Researcher: The target is large ribosomal subunit protein uL23: MSHYDILQAPVISEKAYSAMERGVYSFWVSPKATKTEIKDAIQQAFGVRVIGISTMNVPGKRKRVGRFIGQRNDRKKAIVRLAEGQSIEALAGQA

The starting nanobody is: QLQLVESGGGLVQPGGSLRLSCEASGFTLKDYAIYWYRQAPGKQRELVAFILNPTLFEYADSVKGRFTISRDNAKNTVYLQMNSLRPEDTAIYYCVTKTVEDGESYEYWGKGTPVTVSS

The predicted pose of the binder on its target:
């Protein structure tokens, strides 16, 4: 899977923005991506070194489409810790 | 060798528009976040916008709603569409990327393209 397609969006919350001060960043990622692929994608995309990564699956919500009930696709969240002294300035300055 | 070349700057009246381009050579932009920074005379550089892909991008608060960043991977180029320009947007605009090699981070800066917003 291309690194271009792995990282989908930053996680937007007060908790996520606060964690950036501690070098911790959260992203929505492709559900198919492995921890290794996500780590590599972040390091290449932002020019940083990742020293820790956790992932979690976030179940999709049930959704009505006309007379049918379906479930939205599950999402995957990645939580990464950067090496000491590193940051992704573009994200940290957004709050 | 990696190079970033900005173009599209110039003199424009307040309220006008410019489109900046950043063309890369020596590497493929697709997998890298691309940043636009600007620096006005006597001021520190500031981040204007960045883009990684169509769903992962952001803008500085001072330009939200007026500037649009985009990329065309087929042309290996990133654009910054600047609308409703103000005199405070006057600066040299730089295209920047960051890479990691052997665990070390490197920054590559273009030479910049000057933008002047003046009556």

Where is the site?

Modeller: It spans the target's helices (Y4, Q43 to F46, E89 to L91), strands (Q8 to P10, F27) and loops (including L7, G47 to R49 and Q94). All structures and binding effects here are computed, and none of these nanobodies has been made or assayed. Numbering is sequential along each chain, with no antibody scheme, and residues belong to the binder unless marked as the target's.

Researcher: What does K30L in CDR1 do?

Modeller: The starting design has no reliable pose, so K30 has no known partners. The swap is predicted to leave binding unchanged, and the pose stays uncertain. The start remains the reference, the best design so far, on which each new one is built.

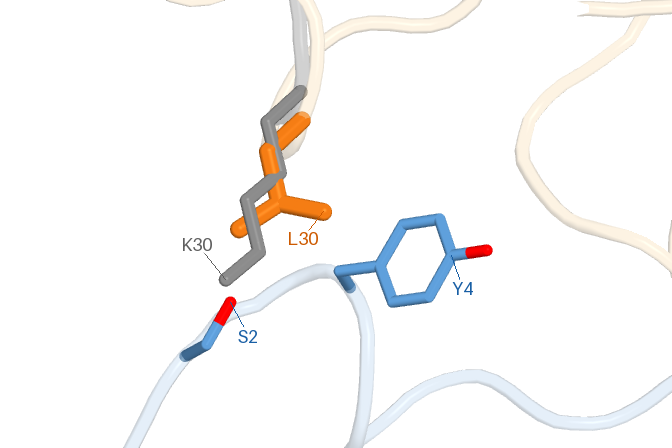
K30L near target S2 and Y4, with the old side chain gray, the new one orange and target residues blue. Here and below, any dashes link polar atoms that lie close in one sampled model; only those that persist from model to model count as bonds in the text.

Researcher: And K30M with L52I and T55H in CDR2, all without known partners?

Modeller: This is expected to be a weaker binder and is dropped. It still cannot be placed reliably, so contacts offer no explanation.

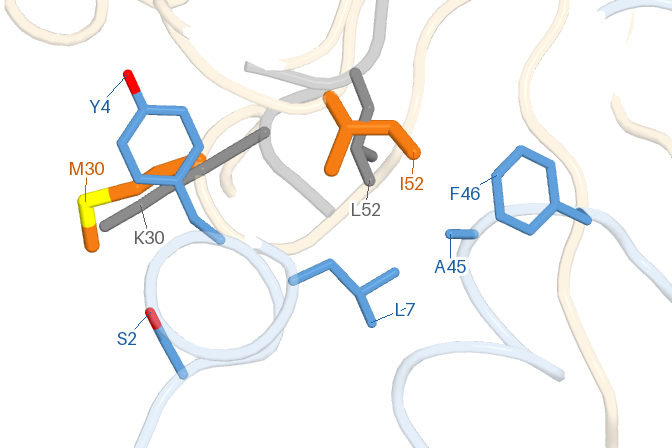
L52I and K30M with target S2, Y4, L7, A45 and F46.

Researcher: What about D31G in CDR1, from that same uncertain pose?

Modeller: It is predicted to improve binding and becomes the reference. A pose emerges, with a backbone-to-backbone hydrogen bond between G31 and target A45. Removing the charged side chain probably lets the loop approach closely enough to pair.

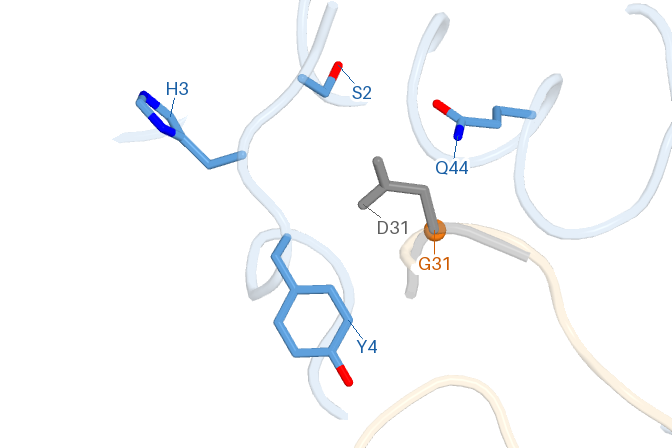
D31G with target S2, H3, Y4 and Q44.

Researcher: Next, Y32K with E101R and S105P in CDR3?

Modeller: Y32 rests against target Q44, E101 has no lasting contact, and S105 hydrogen-bonds to the backbone of target G47. Together the swaps are expected to help, and they are kept. K32 and P105 only graze the target and R101 stays free, but K98 now pairs backbones with target G47, and T99 bonds to target Q44. The G31 bond and V100's contact with target V48 disappear. CDR3 may be better seated, though no single swap can be credited.

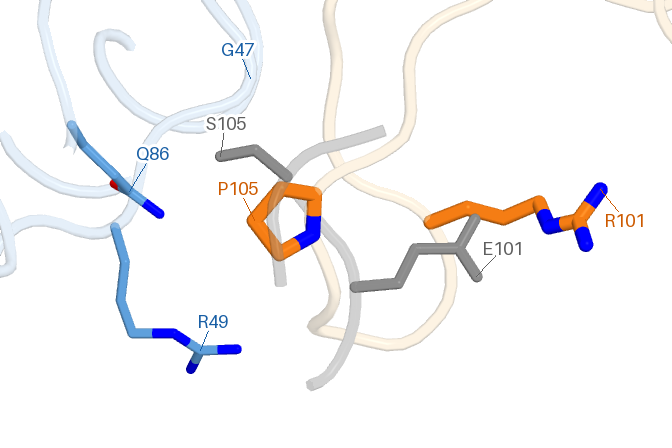
S105P and E101R with target G47, R49 and Q86, the old binder overlaid on the new pose.

Researcher: How do K30I and L56M fare?

Modeller: K30 brushes target S2, while L56 in CDR2 lies against target L7, A9, P10 and F27. The pair is predicted to improve binding and joins the reference. I30 meets target Y4, M56 trades target L7 for target F46 and L91, and the G31 bond returns. Isoleucine plausibly suits the aromatic ring, while flexible methionine reaches further across a hydrophobic patch.

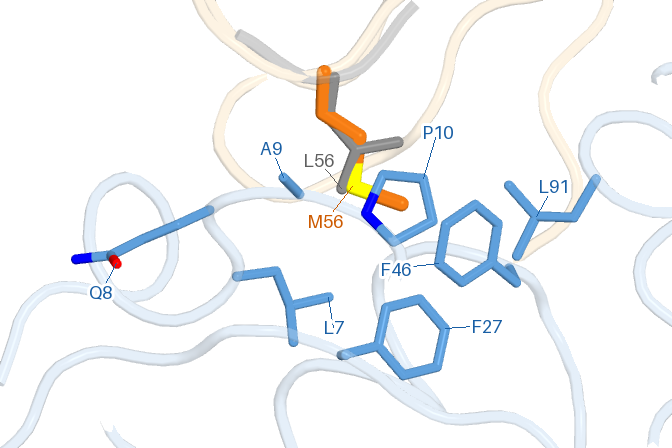
L56M with target L7, A9, P10, F27, F46 and L91.

Researcher: What of G31N and K32L?

Modeller: G31 has its backbone bond to target A45, and K32 skims target Q44 and A45. These swaps are expected to hurt, so the reference stands. Both new residues contact target Q44, and N31 also reaches target H3 and the backbone of target Y4. However, the bond to target A45 goes, as do one T99 bond and E58's contact with target Q94. The added contacts may not repay the lost backbone pairing.

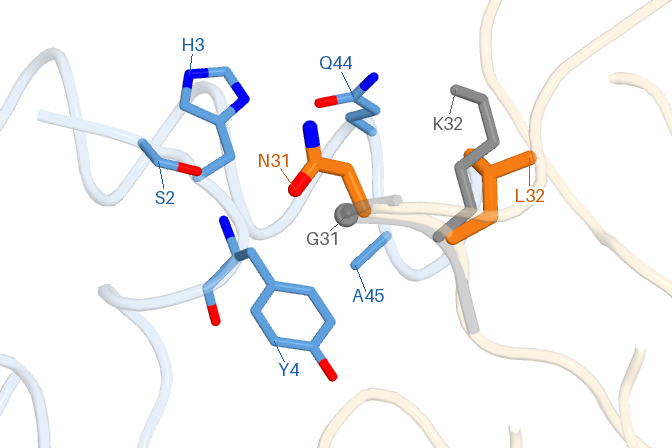
G31N and K32L with target H3, Y4, Q44 and A45.

Researcher: And G31Q, F50L and T99L?

Modeller: G31 bonds to target A45, F50 in CDR2 covers target A90 and L91, and T99 bonds to the backbone and side chain of target Q44. The design is expected to be a much weaker binder and is discarded. Q31 touches target H3, Y4 and Q44 but loses the backbone bond, L50 keeps only target A90, and L99 disengages. K98's bond to target G47 also goes. Losing hydrogen bonds in two loops is a likely cause, though the swaps cannot be separated.

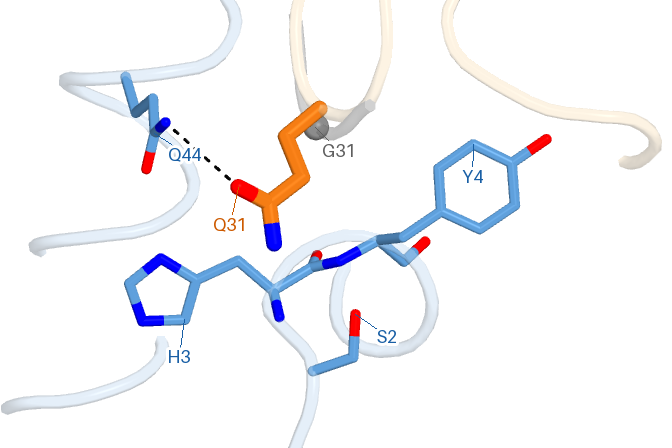
G31Q with target S2, H3, Y4 and Q44.

Researcher: Suppose K32Y is combined with E58D in CDR2?

Modeller: K32 lightly touches target Q44 and A45, and E58 leans on target Q94. Predicted binding is about the same, and neither is kept. Y32 settles against target Q44, I30's backbone bonds to that residue, and D58 bonds to target Q94. T99 loses its bonds, perhaps cancelling those gains.

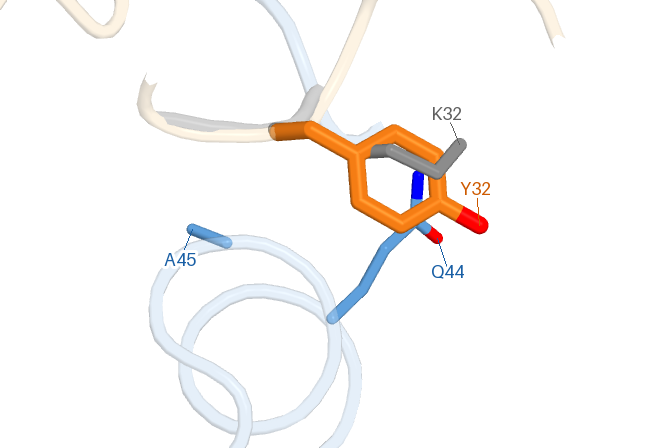
K32Y with target Q44 and A45.

Researcher: What does K98R do alone?

Modeller: K98 pairs backbones with target G47 and forms a salt bridge with target E89. The swap is expected to make little difference, so lysine stays. R98 keeps the backbone bond without the bridge, suggesting that this ion pair is dispensable.

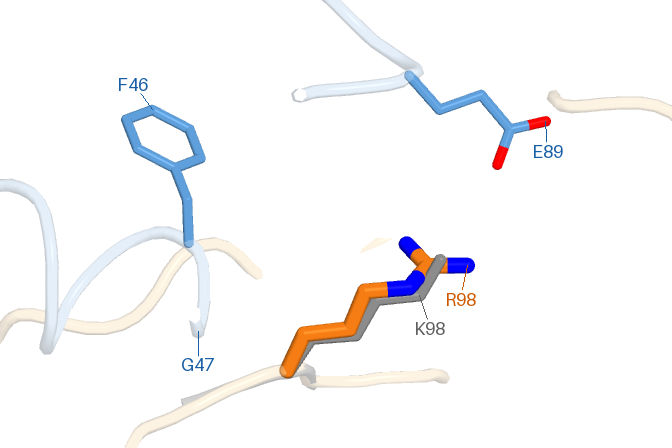
K98R with target F46, G47 and E89.

Researcher: And L29I in CDR1 together with E58D and K98R?

Modeller: L29 has no persistent contact, E58 touches target Q94, and K98 holds target G47 and E89. This is expected to be a stronger binder and becomes the reference. I29 stays off the target, D58 only grazes target Q94, and R98 keeps just the salt bridge. T99 loses its bonds, and V100 shifts from target Q43 to target V48. These contacts do not explain the gain. I29 might reshape CDR1, but it is never changed alone.

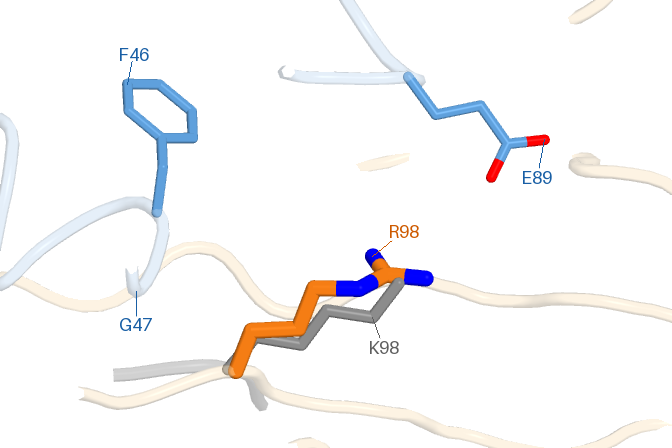
K98R beside target F46, G47 and E89.

Researcher: What if two positions revert, with M56L and R98K?

Modeller: M56 spans target A9, P10, F27, F46 and L91, and R98 bridges to target E89. No real change in binding is predicted, and the reference holds. L56 exchanges target F46 and L91 for target L7 and Q8, while K98 keeps the bridge and regains target G47. Both positions seem to tolerate similar chemistry.

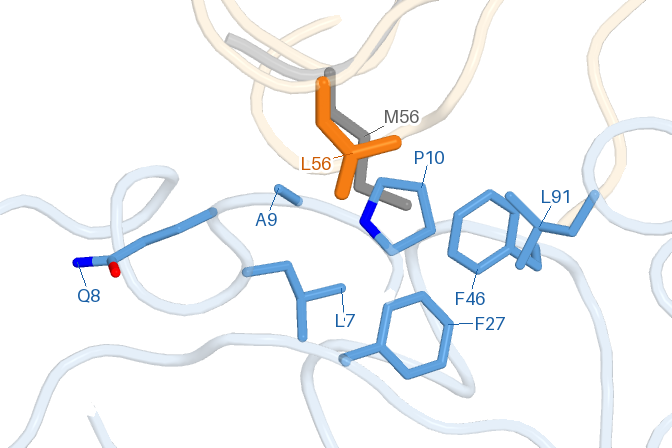
M56L with target L7 to P10, F27, F46 and L91.

Researcher: How about F50L and L52F?

Modeller: F50 sits on target A90, and L52 on target L7, A45 and F46. The pair is predicted to impair binding severely and is rejected. L50 keeps its contact, but F52 loses target F46, Y35 leaves target A90, and R98's salt bridge breaks. A bulky ring at 52 may displace its neighbours, though F50L could contribute.

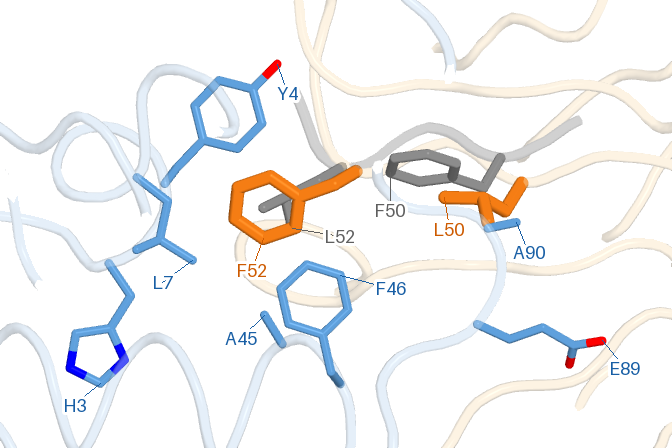
L52F and F50L with target L7, A45, F46, E89 and A90.

Researcher: What happens with R98L?

Modeller: R98 pairs with target E89. Replacing it is expected to hurt, so arginine stays. L98 merely skims target Q44 to G47, with neither salt bridge nor backbone bond. Lysine and arginine always retain at least one of these, so a long, positive side chain probably fits better.

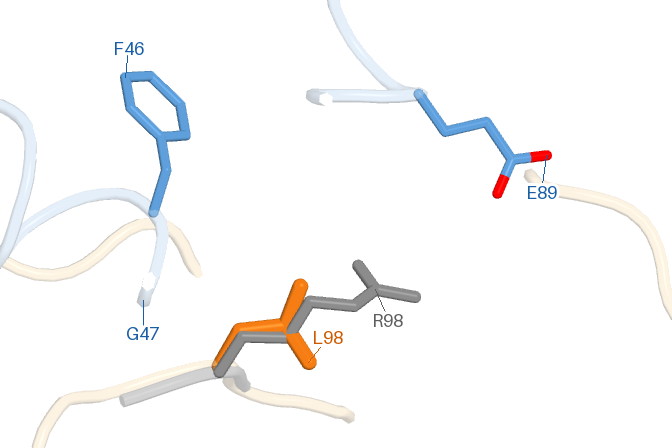
R98L with target F46, G47 and E89.

Researcher: And F50V with V100I?

Modeller: F50 contacts target A90, and V100 in CDR3 contacts target G47 and V48. Predicted binding stays level, and the reference is unchanged. V50 moves onto target L91, I100 adds target R49, and Y35 and L47 shift from target A90 to target E89. A ring at 50 appears not to be essential, unless I100 compensates.

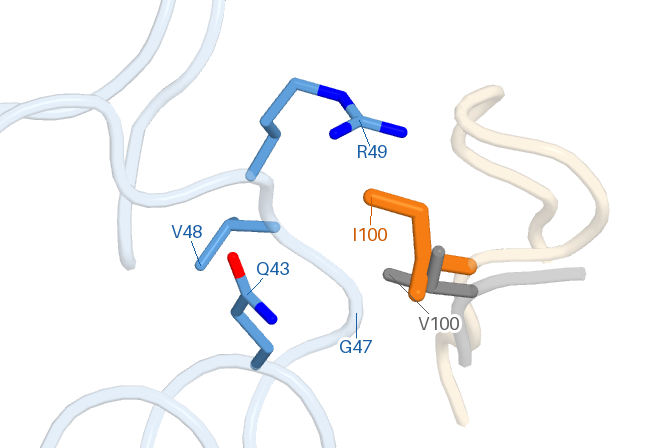
V100I with target Q43, G47, V48 and R49.

Researcher: What about R98K by itself?

Modeller: R98 has only its bridge to target E89. The swap is expected neither to help nor to hurt, and is not adopted. K98 keeps the bridge and adds the bond to target G47, while T99 regains target Q44. Extra hydrogen bonds evidently need not improve the prediction.

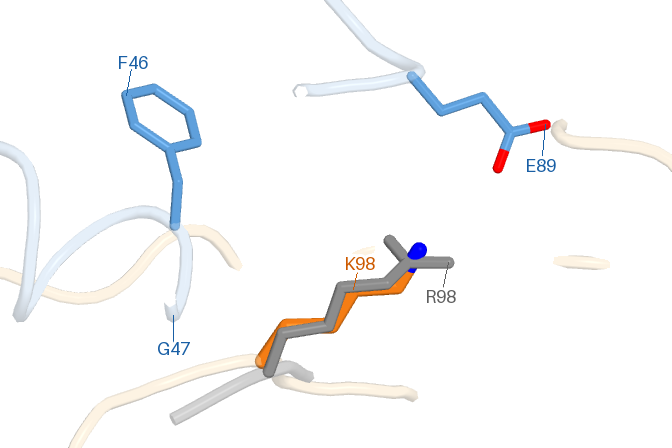
R98K with target F46, G47 and E89.

Researcher: And P105L with Y106V in CDR3?

Modeller: P105 grazes target G47 and Q86, and Y106 has no stable partner. The swaps are predicted to improve binding and are carried forward. L105 lies across target G47, V48 and R49, while V106 stays free. V100 gives up target G47 and V48, R98 trades its bridge for the backbone bond, and T99 bonds to target Q44 again. Leucine probably covers this target loop better, though V106 may act indirectly.

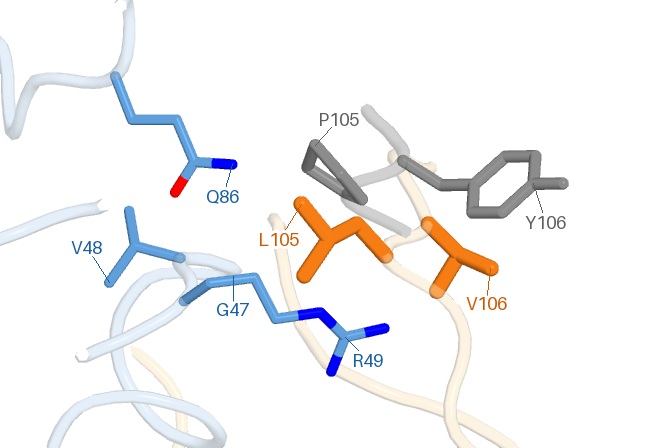
P105L and Y106V with target G47, V48, R49 and Q86.

Researcher: What do L52F and V100I do together?

Modeller: L52 touches target L7 and A45. V100 touches target Q43, and its backbone bonds to target Q44. The design is expected to be a weaker binder and is set aside. Both new residues keep those contacts, while M56 loses target F46 and D58 gains target Q94. The contacts explain little, but crowding by F52 would fit both designs containing it.

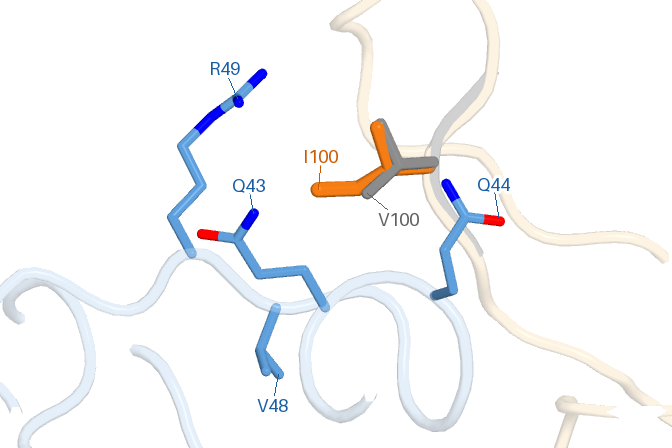
V100I with target Q43, Q44, V48 and R49.

Researcher: Which design is best overall?

Modeller: The reference carrying L29I, K30I, D31G, Y32K, L56M, E58D, K98R, E101R, S105L and Y106V. It is expected to be a far stronger binder than the start, with a confidently modelled interface. Its sequence is: QLQLVESGGGLVQPGGSLRLSCEASGFTIIGKAIYWYRQAPGKQRELVAFILNPTMFDYADSVKGRFTISRDNAKNTVYLQMNSLRPEDTAIYYCVTRTVRDGELVEYWGKGTPVTVSS

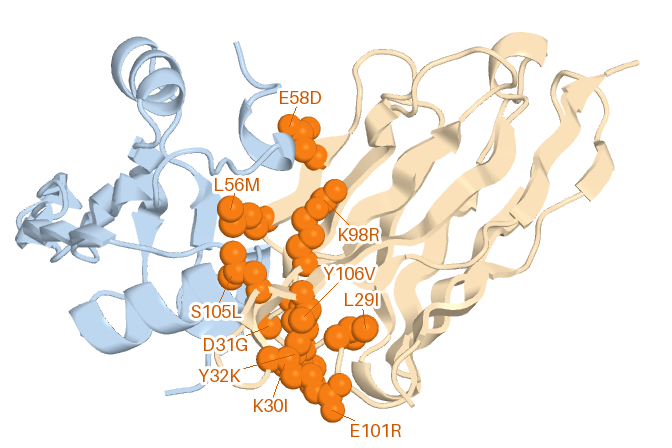
The final complex, with the target pale blue, the binder pale orange and side chains that differ from the start as orange spheres.

Researcher: So what does this target want from a binder?

Modeller: The predictions favor hydrogen bonding along target Q44 to G47, flanked by hydrophobic packing. G31 and A33 pair backbones with target A45, T99 and V100 bond to target Q44, and R98 pairs with target G47. That suggests glycine at 31, a small polar residue at 99, and arginine or lysine at 98.

Around this core, they favor nonpolar side chains: I30 and P54 on target Y4, L52 on target L7 and A45, methionine or leucine at 56 near target P10 and F27, and L105 across target G47 to R49. Y35, F50 and framework residues Y37 and L47 cover the patch at target E89 and A90.

They disfavor leucine at 98 and larger residues at 31. Phenylalanine at 52 and leucine at 50 or 99 also look unfavorable, although each appears only alongside other swaps.